A binder that settles on a helical surface has to satisfy two kinds of chemistry at once. Nonpolar side chains need cover from water, while the polar and charged groups between them need hydrogen-bond partners or continued access to solvent. The site considered here, on a bacterial tetratricopeptide repeat protein, posed that problem to a nanobody. Nothing was measured in the laboratory: every structure and outcome below came from a model that predicts structures.

Target sequence: MPSSDLTARMYFDQGQTAFTRGDYSGAEEYFKKAVEKDPQYHEAHRFLAESFEKQGFAHRARNAWERLHRITRDTAEQAEIKKRIDAL

Starting nanobody sequence: QVQLVESGGGLVQAGGSLRLSCAASGAISSLLAITWFRQAPGKEREFVAAVYLSSGSTTYLPSVKGRFTISRDNAKNTVYLQMSSLKPEDTAVYYCGGYSLDLGPNLEIKIYWGQGTQVTVSS

Here is the predicted structure of the unmutated complex.
Amino acid sequence: MPSSDLTARMYFDQGQTAFTRGDYSGAEEYFKKAVEKDPQYHEAHRFLAESFEKQGFAHRARNAWERLHRITRDTAEQAEIKKRIDAL
Amino acid sequence: QVQLVESGGGLVQAGGSLRLSCAASGAISSLLAITWFRQAPGKEREFVAAVYLSSGSTTYLPSVKGRFTISRDNAKNTVYLQMSSLKPEDTAVYYCGGYSLDLGPNLEIKIYWGQGTQVTVSS
Repeated sequence: MPSSDLTARMYFDQGQTAFTRGDYSGAEEYFKKAVEKDPQYHEAHRFLAESFEKQGFAHRARNAWERLHRITRDTAEQAEIKKRIDAL
Repeated sequence: QVQLVESGGGLVQAGGSLRLSCAASGAISSLLAITWFRQAPGKEREFVAAVYLSSGSTTYLPSVKGRFTISRDNAKNTVYLQMSSLKPEDTAVYYCGGYSLDLGPNLEIKIYWGQGTQVTVSS
């Protein structure tokens, strides 16, 4: 679900561009900015967690997935996130 | 620096159409989004539409969705706002806004505004 906050969305788009290029450290910085502007930005939280996983930062990835889990209401999505957390 | 120049405003009868243009120049590679805002007399500036330049996604003020369309022509570095089924309530100065990424340590987003173009919808 995209954010209604214009700048959160702009940070997210920049994070995705960096992520696609394999710049996971840069992607992380942008996704952090996106979640700062919109703490309910599900996609930004997900990609932040993915960025940490790609960098091998398992502890930080687990924490980011746990934050996404706390704001997620969909039961199937909660279960998927729980599996990602358990695999770290 | 980014410069934005709006054009295409004017007087139109209710139910009519107008196409606004926003031509961007300067350091345009840093632009993340082009937006339209409007300001009616005695009111605050109001978001109308945006195009996010990396993804191509668009968003609209709910009251204009289905009536207004934002689009871009990358060859001309120009963004358009096609306005249809215009109402007197759409009367305002329309501003083009360019959101630019400052690559400094805070990765701040700055906005550049055009001068505005007047749209007047008569009944």

Residues are numbered sequentially along each chain, without an antibody numbering scheme. In the starting complex, the target's Met10 was surrounded by the binder's Leu32 and Ala33 (CDR1), Tyr52 (CDR2), and Tyr99 and Ile109 (CDR3). The binder's framework residues Phe37 and Phe47 covered target Leu6. Three CDR2 serines, at 54, 55 and 57, hydrogen-bonded to target Thr17, Asp13 and Arg9 respectively, while CDR3 reached across to target Tyr11, Tyr30 and Lys33. Each round made two mutations in the current lead, meaning the best binder so far, so an outcome always belonged to the pair.

Round 1 changed Leu32 to Gly in CDR1 and Asn106 to Thr in CDR3. Predicted binding was sharply reduced, and the model could not place the variant with confidence. Leu32 had rested against target Met10 and Gln14, and glycine had no side chain to fill that space. Asn106 had bonded to target Lys33 through its backbone, whose shape a branched threonine may have disturbed.

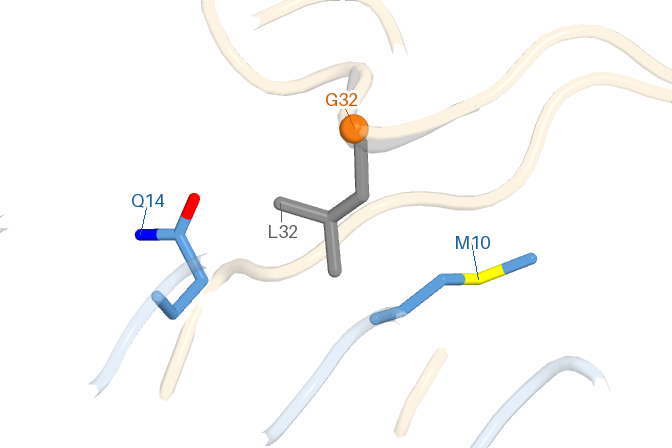
Leu32 to Gly near target Met10 and Gln14, with the variant laid onto the earlier pose; in the close-ups, the old side chain is gray, the new one orange and the target's residues blue. Here and below, any dashes link polar atoms that lie close in one sampled model; only those that persist from model to model count as bonds in the text.

Round 2 changed Leu32 to Ile and Asn106 to Gly, and predicted binding was improved. Ile32 kept the contact with target Gln14 but not Met10. Gly106 preserved the backbone hydrogen bond to target Lys33, which needed no side chain. Elsewhere, binder Tyr52 gained contact with target Asp13, binder Ser54 bonded to target Gln14, and binder Leu107 met target Lys33, although binder Ile109 left target Thr7. Glycine's flexibility may have helped the loop settle. This variant became the current lead.

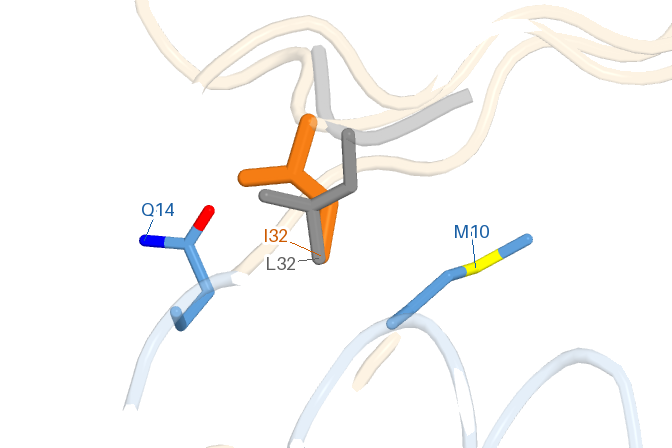
Leu32 to Ile, shown with target Met10 and Gln14.

In round 3, Leu101 to His and Glu108 to Phe, both in CDR3, made the nanobody much less likely to bind, by the model. No reliable arrangement emerged. Leu101 had lain against target Tyr30, a surface that a more polar histidine may have suited less well. Glu108 had only grazed target Tyr11, so its contacts explained little.

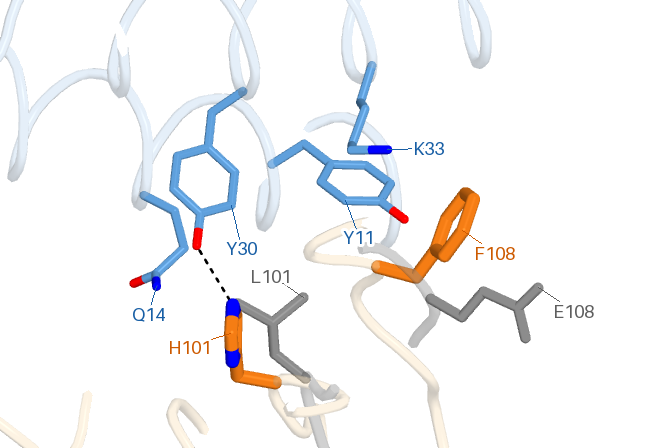
Leu101 to His and Glu108 to Phe, with target Tyr11, Gln14, Tyr30 and Lys33.

Round 4 paired Tyr52 to Asp with Gly106 to Lys. Predicted binding fell steeply, leaving the complex uncertain. The Tyr52 ring had covered target Arg9, Met10 and Asp13. Aspartate offered far less surface and would have brought a negative charge close to target Asp13, while the new lysine would have put a positive charge near target Lys33. Either repulsion could have contributed.

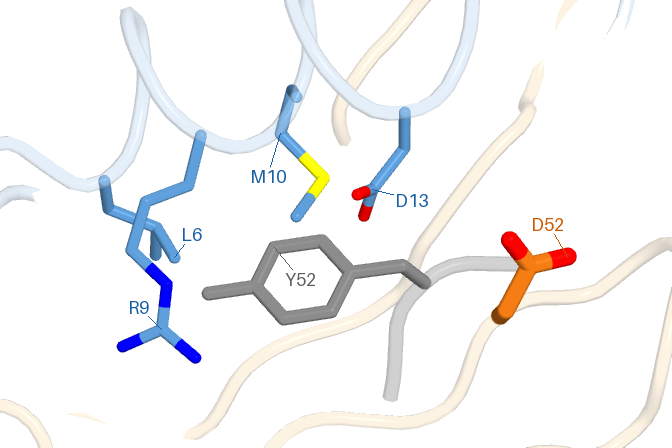
Tyr52 to Asp beside target Leu6, Arg9, Met10 and Asp13.

Round 5 introduced Leu107 to Ile and Ile109 to Arg in CDR3, which greatly reduced predicted binding and gave no dependable placement. Leu107 had done two jobs, touching target Glu29, Tyr30 and Lys33 while its backbone bonded to target Tyr11. Isoleucine branches closer to the backbone and may have fitted differently. Ile109 had sat against target Met10 and Tyr11, a largely nonpolar setting in which arginine's charge would probably be costly.

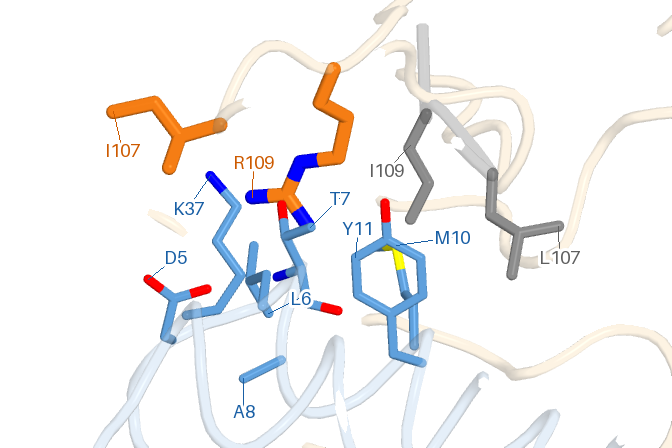
Leu107 to Ile and Ile109 to Arg, laid onto the earlier pose, with target residues including Thr7, Met10 and Tyr11.

With Tyr52 to Ser and Leu101 to Asn in round 6, predicted binding was far below that of the current lead. The nanobody adopted a different pose. Ser52 had no consistent partner, and Asn101, in place of the leucine's contact with target Tyr30, hydrogen-bonded to target Arg46 and leaned on the target's Phe47. Shrinking or polarizing two hydrophobic side chains probably removed support for the original pose, and the new contacts did not compensate.

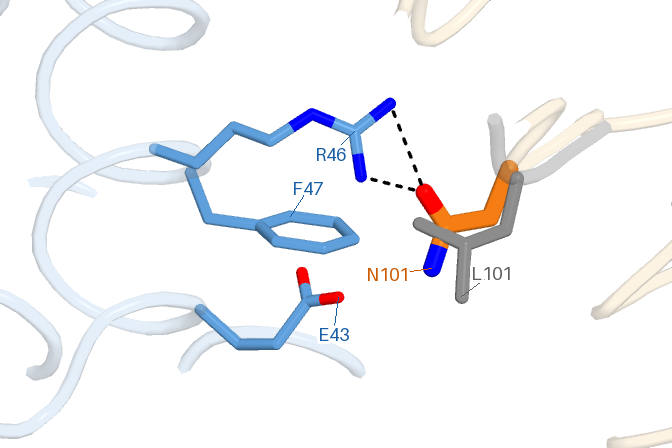
Leu101 to Asn with target Glu43, Arg46 and Phe47, the old binder laid onto the new pose.

Round 7 tested Leu101 to Tyr and Gly106 to Glu. By the model, this variant was far less likely to bind, and its position was unresolved. Tyrosine may have been too bulky for the leucine's place against target Tyr30. Glutamate might seem a natural partner for target Lys33, but the existing bond from position 106 came from the backbone, and nothing showed that a salt bridge could form.

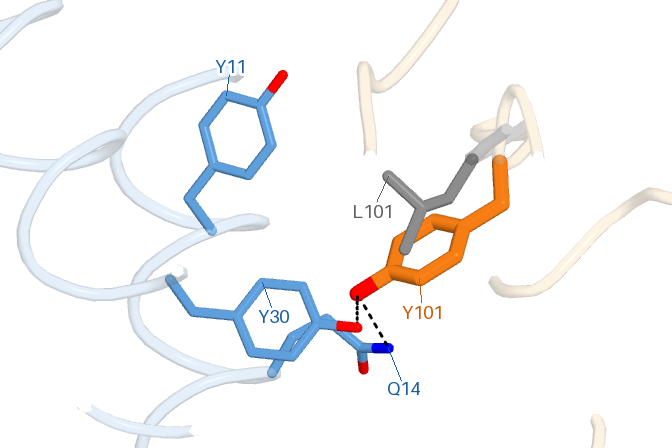
Leu101 to Tyr near target Tyr11, Gln14 and Tyr30.

Round 8 changed Ser55 to His in CDR2 and Ile109 to Val. The result was a large reduction in predicted binding, with no trustworthy complex. Ser55 had held target Asp13 through both its backbone and its hydroxyl, a compact geometry that histidine was unlikely to reproduce. Valine, one carbon smaller than isoleucine, may also have loosened the fit against target Met10 and Tyr11.

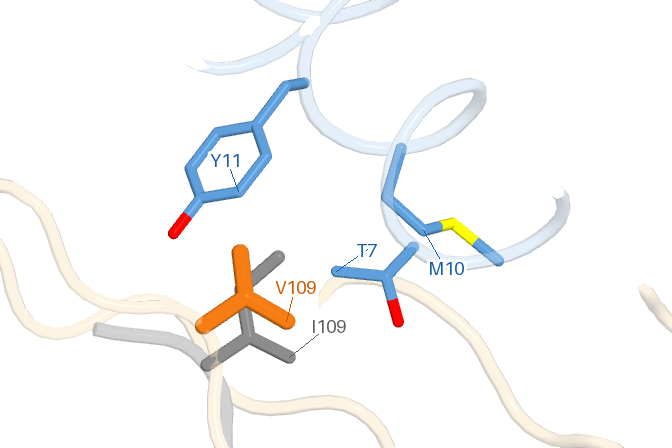
Ile109 to Val, with target Thr7, Met10 and Tyr11.

In round 9, Tyr52 to Glu and Glu108 to Lys cut predicted binding severely, and the model settled on no clear pose. Glutamate could in principle have paired with target Arg9, but it also faced target Asp13 and lacked the ring that had covered target Met10. Position 108 had been marginal to the interface, so the effect of reversing its charge could not be read from the contacts.

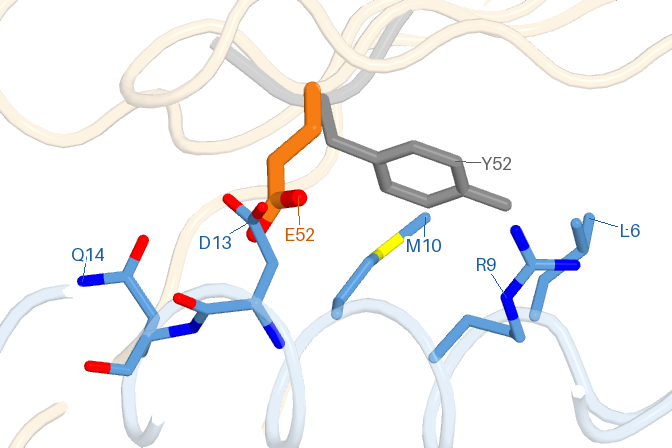
Tyr52 to Glu, laid onto the earlier pose, among target Leu6, Arg9, Met10, Asp13 and Gln14.

Round 10 made two neighboring CDR2 mutations, Ser54 to Ile and Ser55 to Val. Predicted binding was heavily reduced and the docking became uncertain. Ser54 had bonded to target Gln14 and touched Thr17, while Ser55 had bonded to target Asp13. The replacements removed both hydroxyls and probably crowded this polar patch with branched hydrocarbon.

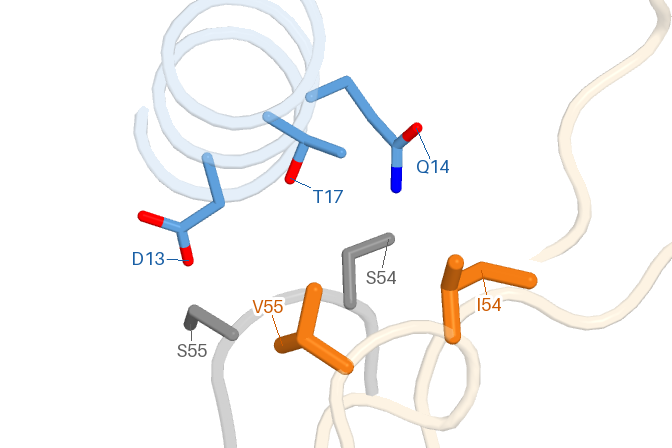
Ser54 to Ile and Ser55 to Val opposite target Asp13, Gln14 and Thr17.

Round 11 combined Thr35 to Trp in CDR1 with Gly106 to Asp, and predicted binding was reduced. Where threonine had only brushed target Met10, tryptophan pressed against both Leu6 and Met10. Asp106 kept the backbone bond to target Lys33. The pose shifted, however. Binder Tyr52 and Tyr99 gained hydrogen bonds to target Asp13 and Gln14, and binder Ile109 regained target Thr7, but the binder's Ile32, Ala33 and Phe47 lost their hold on target Gln14, Met10 and Leu6 respectively. The large indole may have made its contacts by displacing its neighbors.

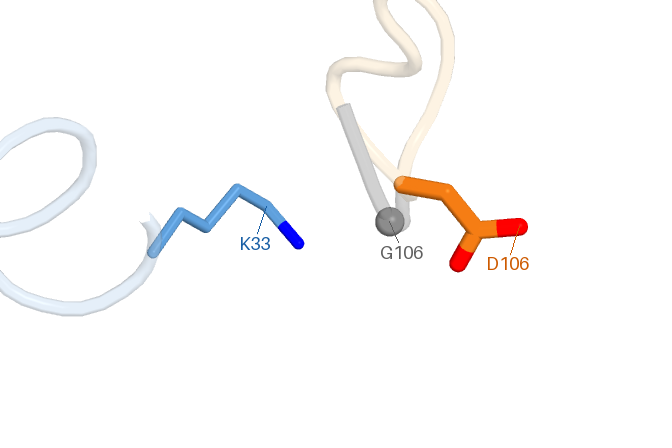
Gly106 to Asp next to target Lys33.

After Tyr52 to Lys and Tyr99 to Trp in round 12, the nanobody was much less likely to bind, by the model, which could not position it reliably. Both tyrosines had touched target Met10. Lysine might have complemented target Asp13, but target Arg9 lay alongside, so either charge at position 52 risked meeting a like charge. Tryptophan may have overfilled the space at 99.

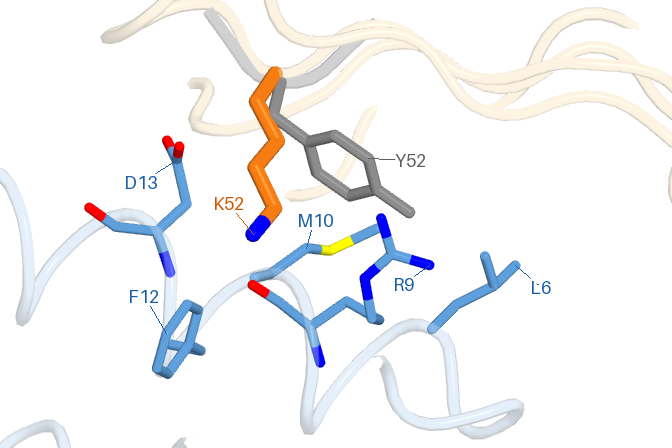
Tyr52 to Lys, laid onto the earlier pose, with target Leu6, Arg9, Met10, Phe12 and Asp13.

Round 13 changed Ile32 back to Leu and Tyr99 to Leu. Predicted binding dropped sharply, and no convincing complex was found. Ile32 had touched target Gln14, and Tyr99 had touched target Met10. Because the starting design had accommodated Leu32, the loss of the ring at 99 was the likelier cause, though the pair did not prove it.

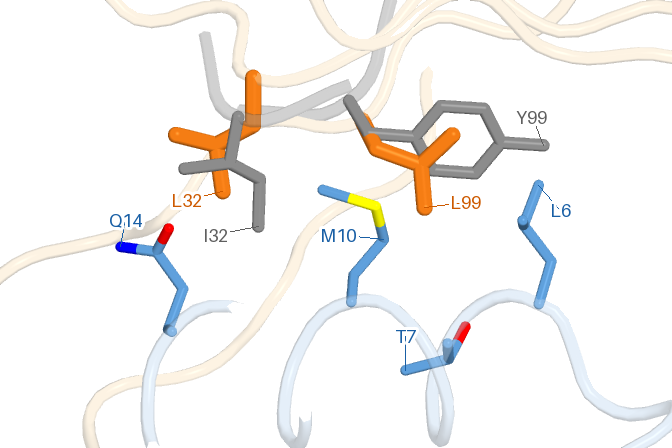
Tyr99 to Leu and Ile32 to Leu, with target Leu6, Thr7, Met10 and Gln14.

Round 14 brought Ser54 to Asp together with Leu103 to Met in CDR3. Predicted binding was greatly reduced, with the pose in doubt. Replacing the serine that met target Gln14 and Thr17 would have placed a carboxylate near target Asp13, a plausible source of repulsion. Leu103 had made only glancing contact with target Tyr30, giving little basis for judging methionine.

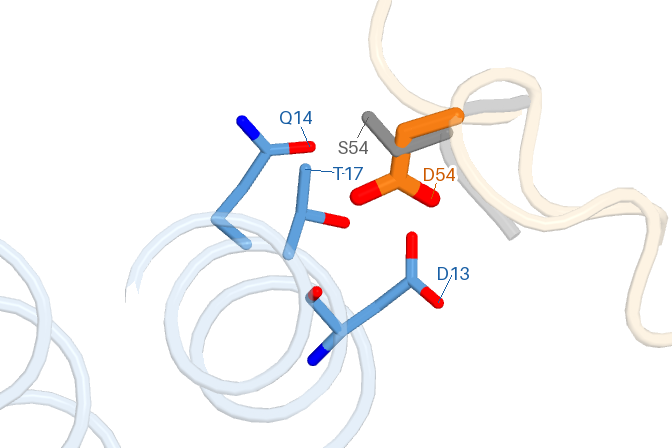
Ser54 to Asp, laid onto the earlier pose, near target Asp13, Gln14 and Thr17.

In round 15, Ser54 to Glu and Leu107 to Tyr left the variant far less likely to bind, by the model, and without a well-defined placement. Glutamate again brought extra bulk and negative charge toward target Asp13. Tyrosine asked a long, rigid ring to fit where leucine had nestled against target Glu29, Tyr30 and Lys33, possibly straining the backbone bond to target Tyr11.

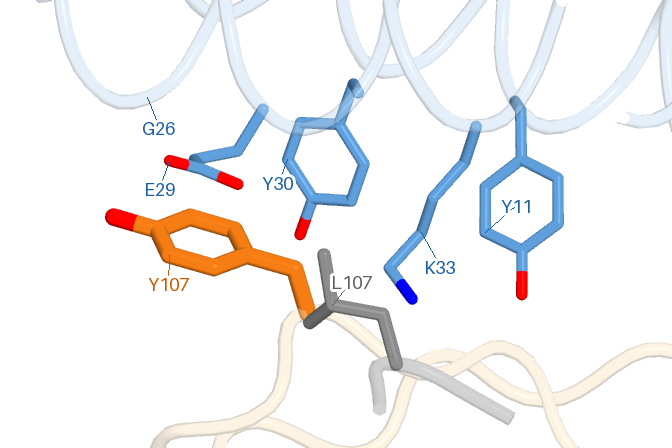
Leu107 to Tyr with target Tyr11, Gly26, Glu29, Tyr30 and Lys33.

Round 16 changed Tyr52 to Leu and Ser54 to Gly, improving predicted binding. Leu52 gave up target Met10 but stayed against Arg9 and Asp13. Gly54 exchanged the serine's contacts with target Gln14 and Thr17 for a backbone hydrogen bond to Asp13, and binder Thr59 gained a hydrogen bond to target Arg9. Unlike the charged residues and serine tried at 52, leucine kept a sizable uncharged surface, and the two smaller residues may have let CDR2 sit more snugly. Both mutations were carried into the new current lead.

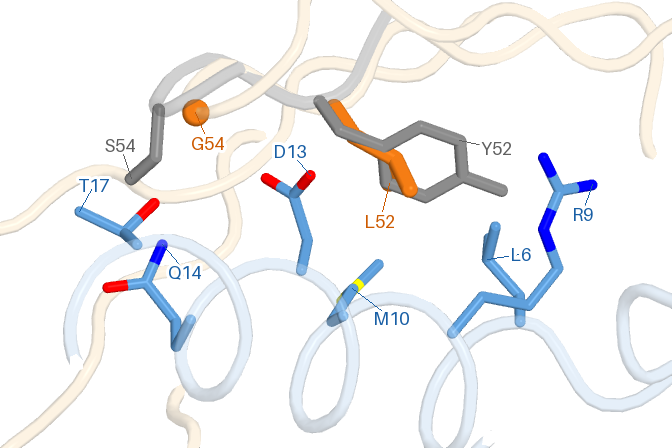
Tyr52 to Leu and Ser54 to Gly, with target Leu6, Arg9, Met10, Asp13, Gln14 and Thr17.

Round 17 changed Thr59 to Ile in CDR2 and Leu103 to Arg, and the model rated the nanobody more likely to bind. Ile59 replaced the hydrogen bond to target Arg9 with close packing, plausible because arginine has a hydrocarbon stem beneath its charged tip. Arg103 hydrogen-bonded to target Gln14 and Tyr30, where leucine had scarcely reached Tyr30. Its length and hydrogen-bond donors appeared to suit these polar groups. Binder Ile109 lost contact with target Met10, but the pair was kept in the current lead.

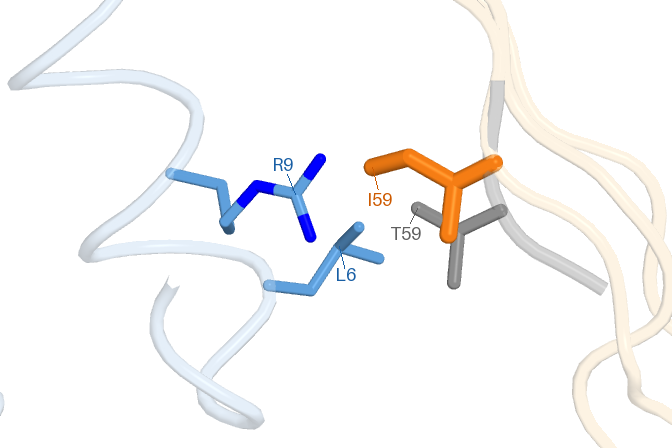
Thr59 to Ile beside target Leu6 and Arg9.

Round 18 returned Leu52 to Tyr and changed Leu107 to Phe, with a large fall in predicted binding. Tyr52 touched target Met10 and Asp13 but not Arg9. Phe107 still lay against target Glu29, Tyr30 and Lys33, yet the backbone bond to target Tyr11 was gone, as were those from binder Gly54 and Ser55 to target Asp13. The binder's Tyr99, Leu101 and Ile109 picked up contacts with target Leu6, Gln14 and Met10 respectively. The larger rings may have held the loops out of hydrogen-bonding position, a loss the added packing did not offset.

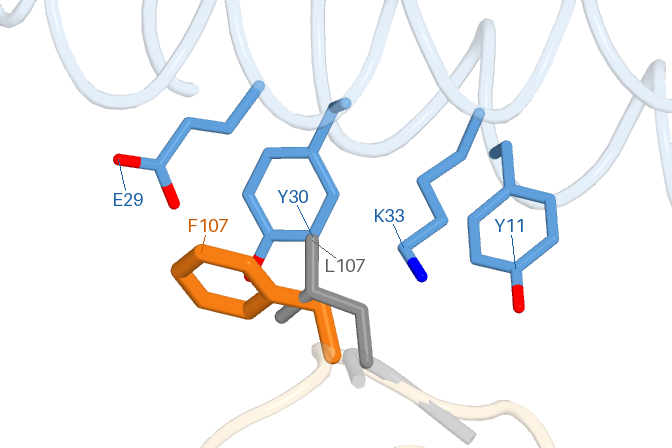
Leu107 to Phe with target Tyr11, Glu29, Tyr30 and Lys33.

Round 19 made the mutations Ile59 to Val and Tyr99 to Ile, which reduced predicted binding. The shorter valine only just reached target Arg9, suggesting that the extra carbon of isoleucine had been useful. Ile99 still touched target Met10, though perhaps less fully than the tyrosine ring had.

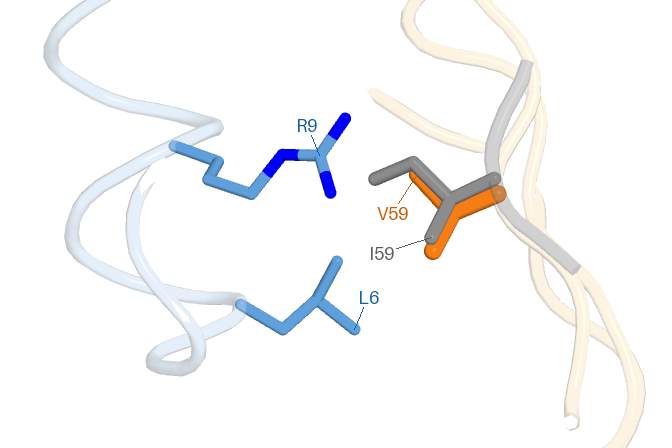
Ile59 to Val near target Leu6 and Arg9.

The best design overall was therefore the lead from round 17, carrying Leu32 to Ile, Tyr52 to Leu, Ser54 to Gly, Thr59 to Ile, Leu103 to Arg and Asn106 to Gly. Its predicted binding was greatly improved over the start, and the model was confident in its interface.

Final nanobody sequence: QVQLVESGGGLVQAGGSLRLSCAASGAISSLIAITWFRQAPGKEREFVAAVLLGSGSTIYLPSVKGRFTISRDNAKNTVYLQMSSLKPEDTAVYYCGGYSLDRGPGLEIKIYWGQGTQVTVSS

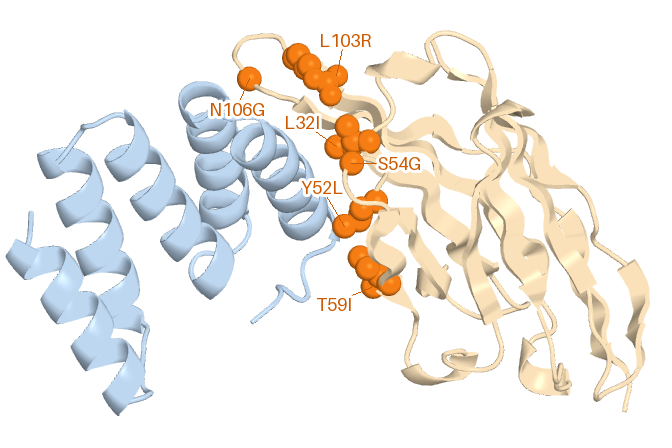
The whole final complex, with the target in pale blue, the binder in pale orange and the side chains that differ from the start as orange spheres.

Taken together, and with the caution that mutations always came in pairs, the predictions favored a closely fitted hydrophobic surface edged with hydrogen bonds. The binder's Phe37 and Phe47 covered target Leu6, its Ala33 and Tyr99 met target Met10, and its Ile32 rested on target Gln14. In CDR2, the model favored medium-sized aliphatic residues at 52 and 59 against target Arg9, with glycine at 54 and serine at 55 bonding to target Asp13. In CDR3, it favored leucines at 101 and 107 against target Tyr30, isoleucine at 109 against target Tyr11, and arginine at 103 reaching target Gln14 and Tyr30. Glycine at 106 and leucine at 107 also supplied backbone bonds to target Lys33 and Tyr11.

The predictions argued against charge at binder position 52, bulk or acidity at 54, aromatic rings at 107, and replacing Ser55, Tyr99, Leu101 or Ile109 with any of the alternatives tried. Above all, they favored side chains that filled the available space while leaving the backbone hydrogen bonds to target Asp13, Tyr11 and Lys33 in place.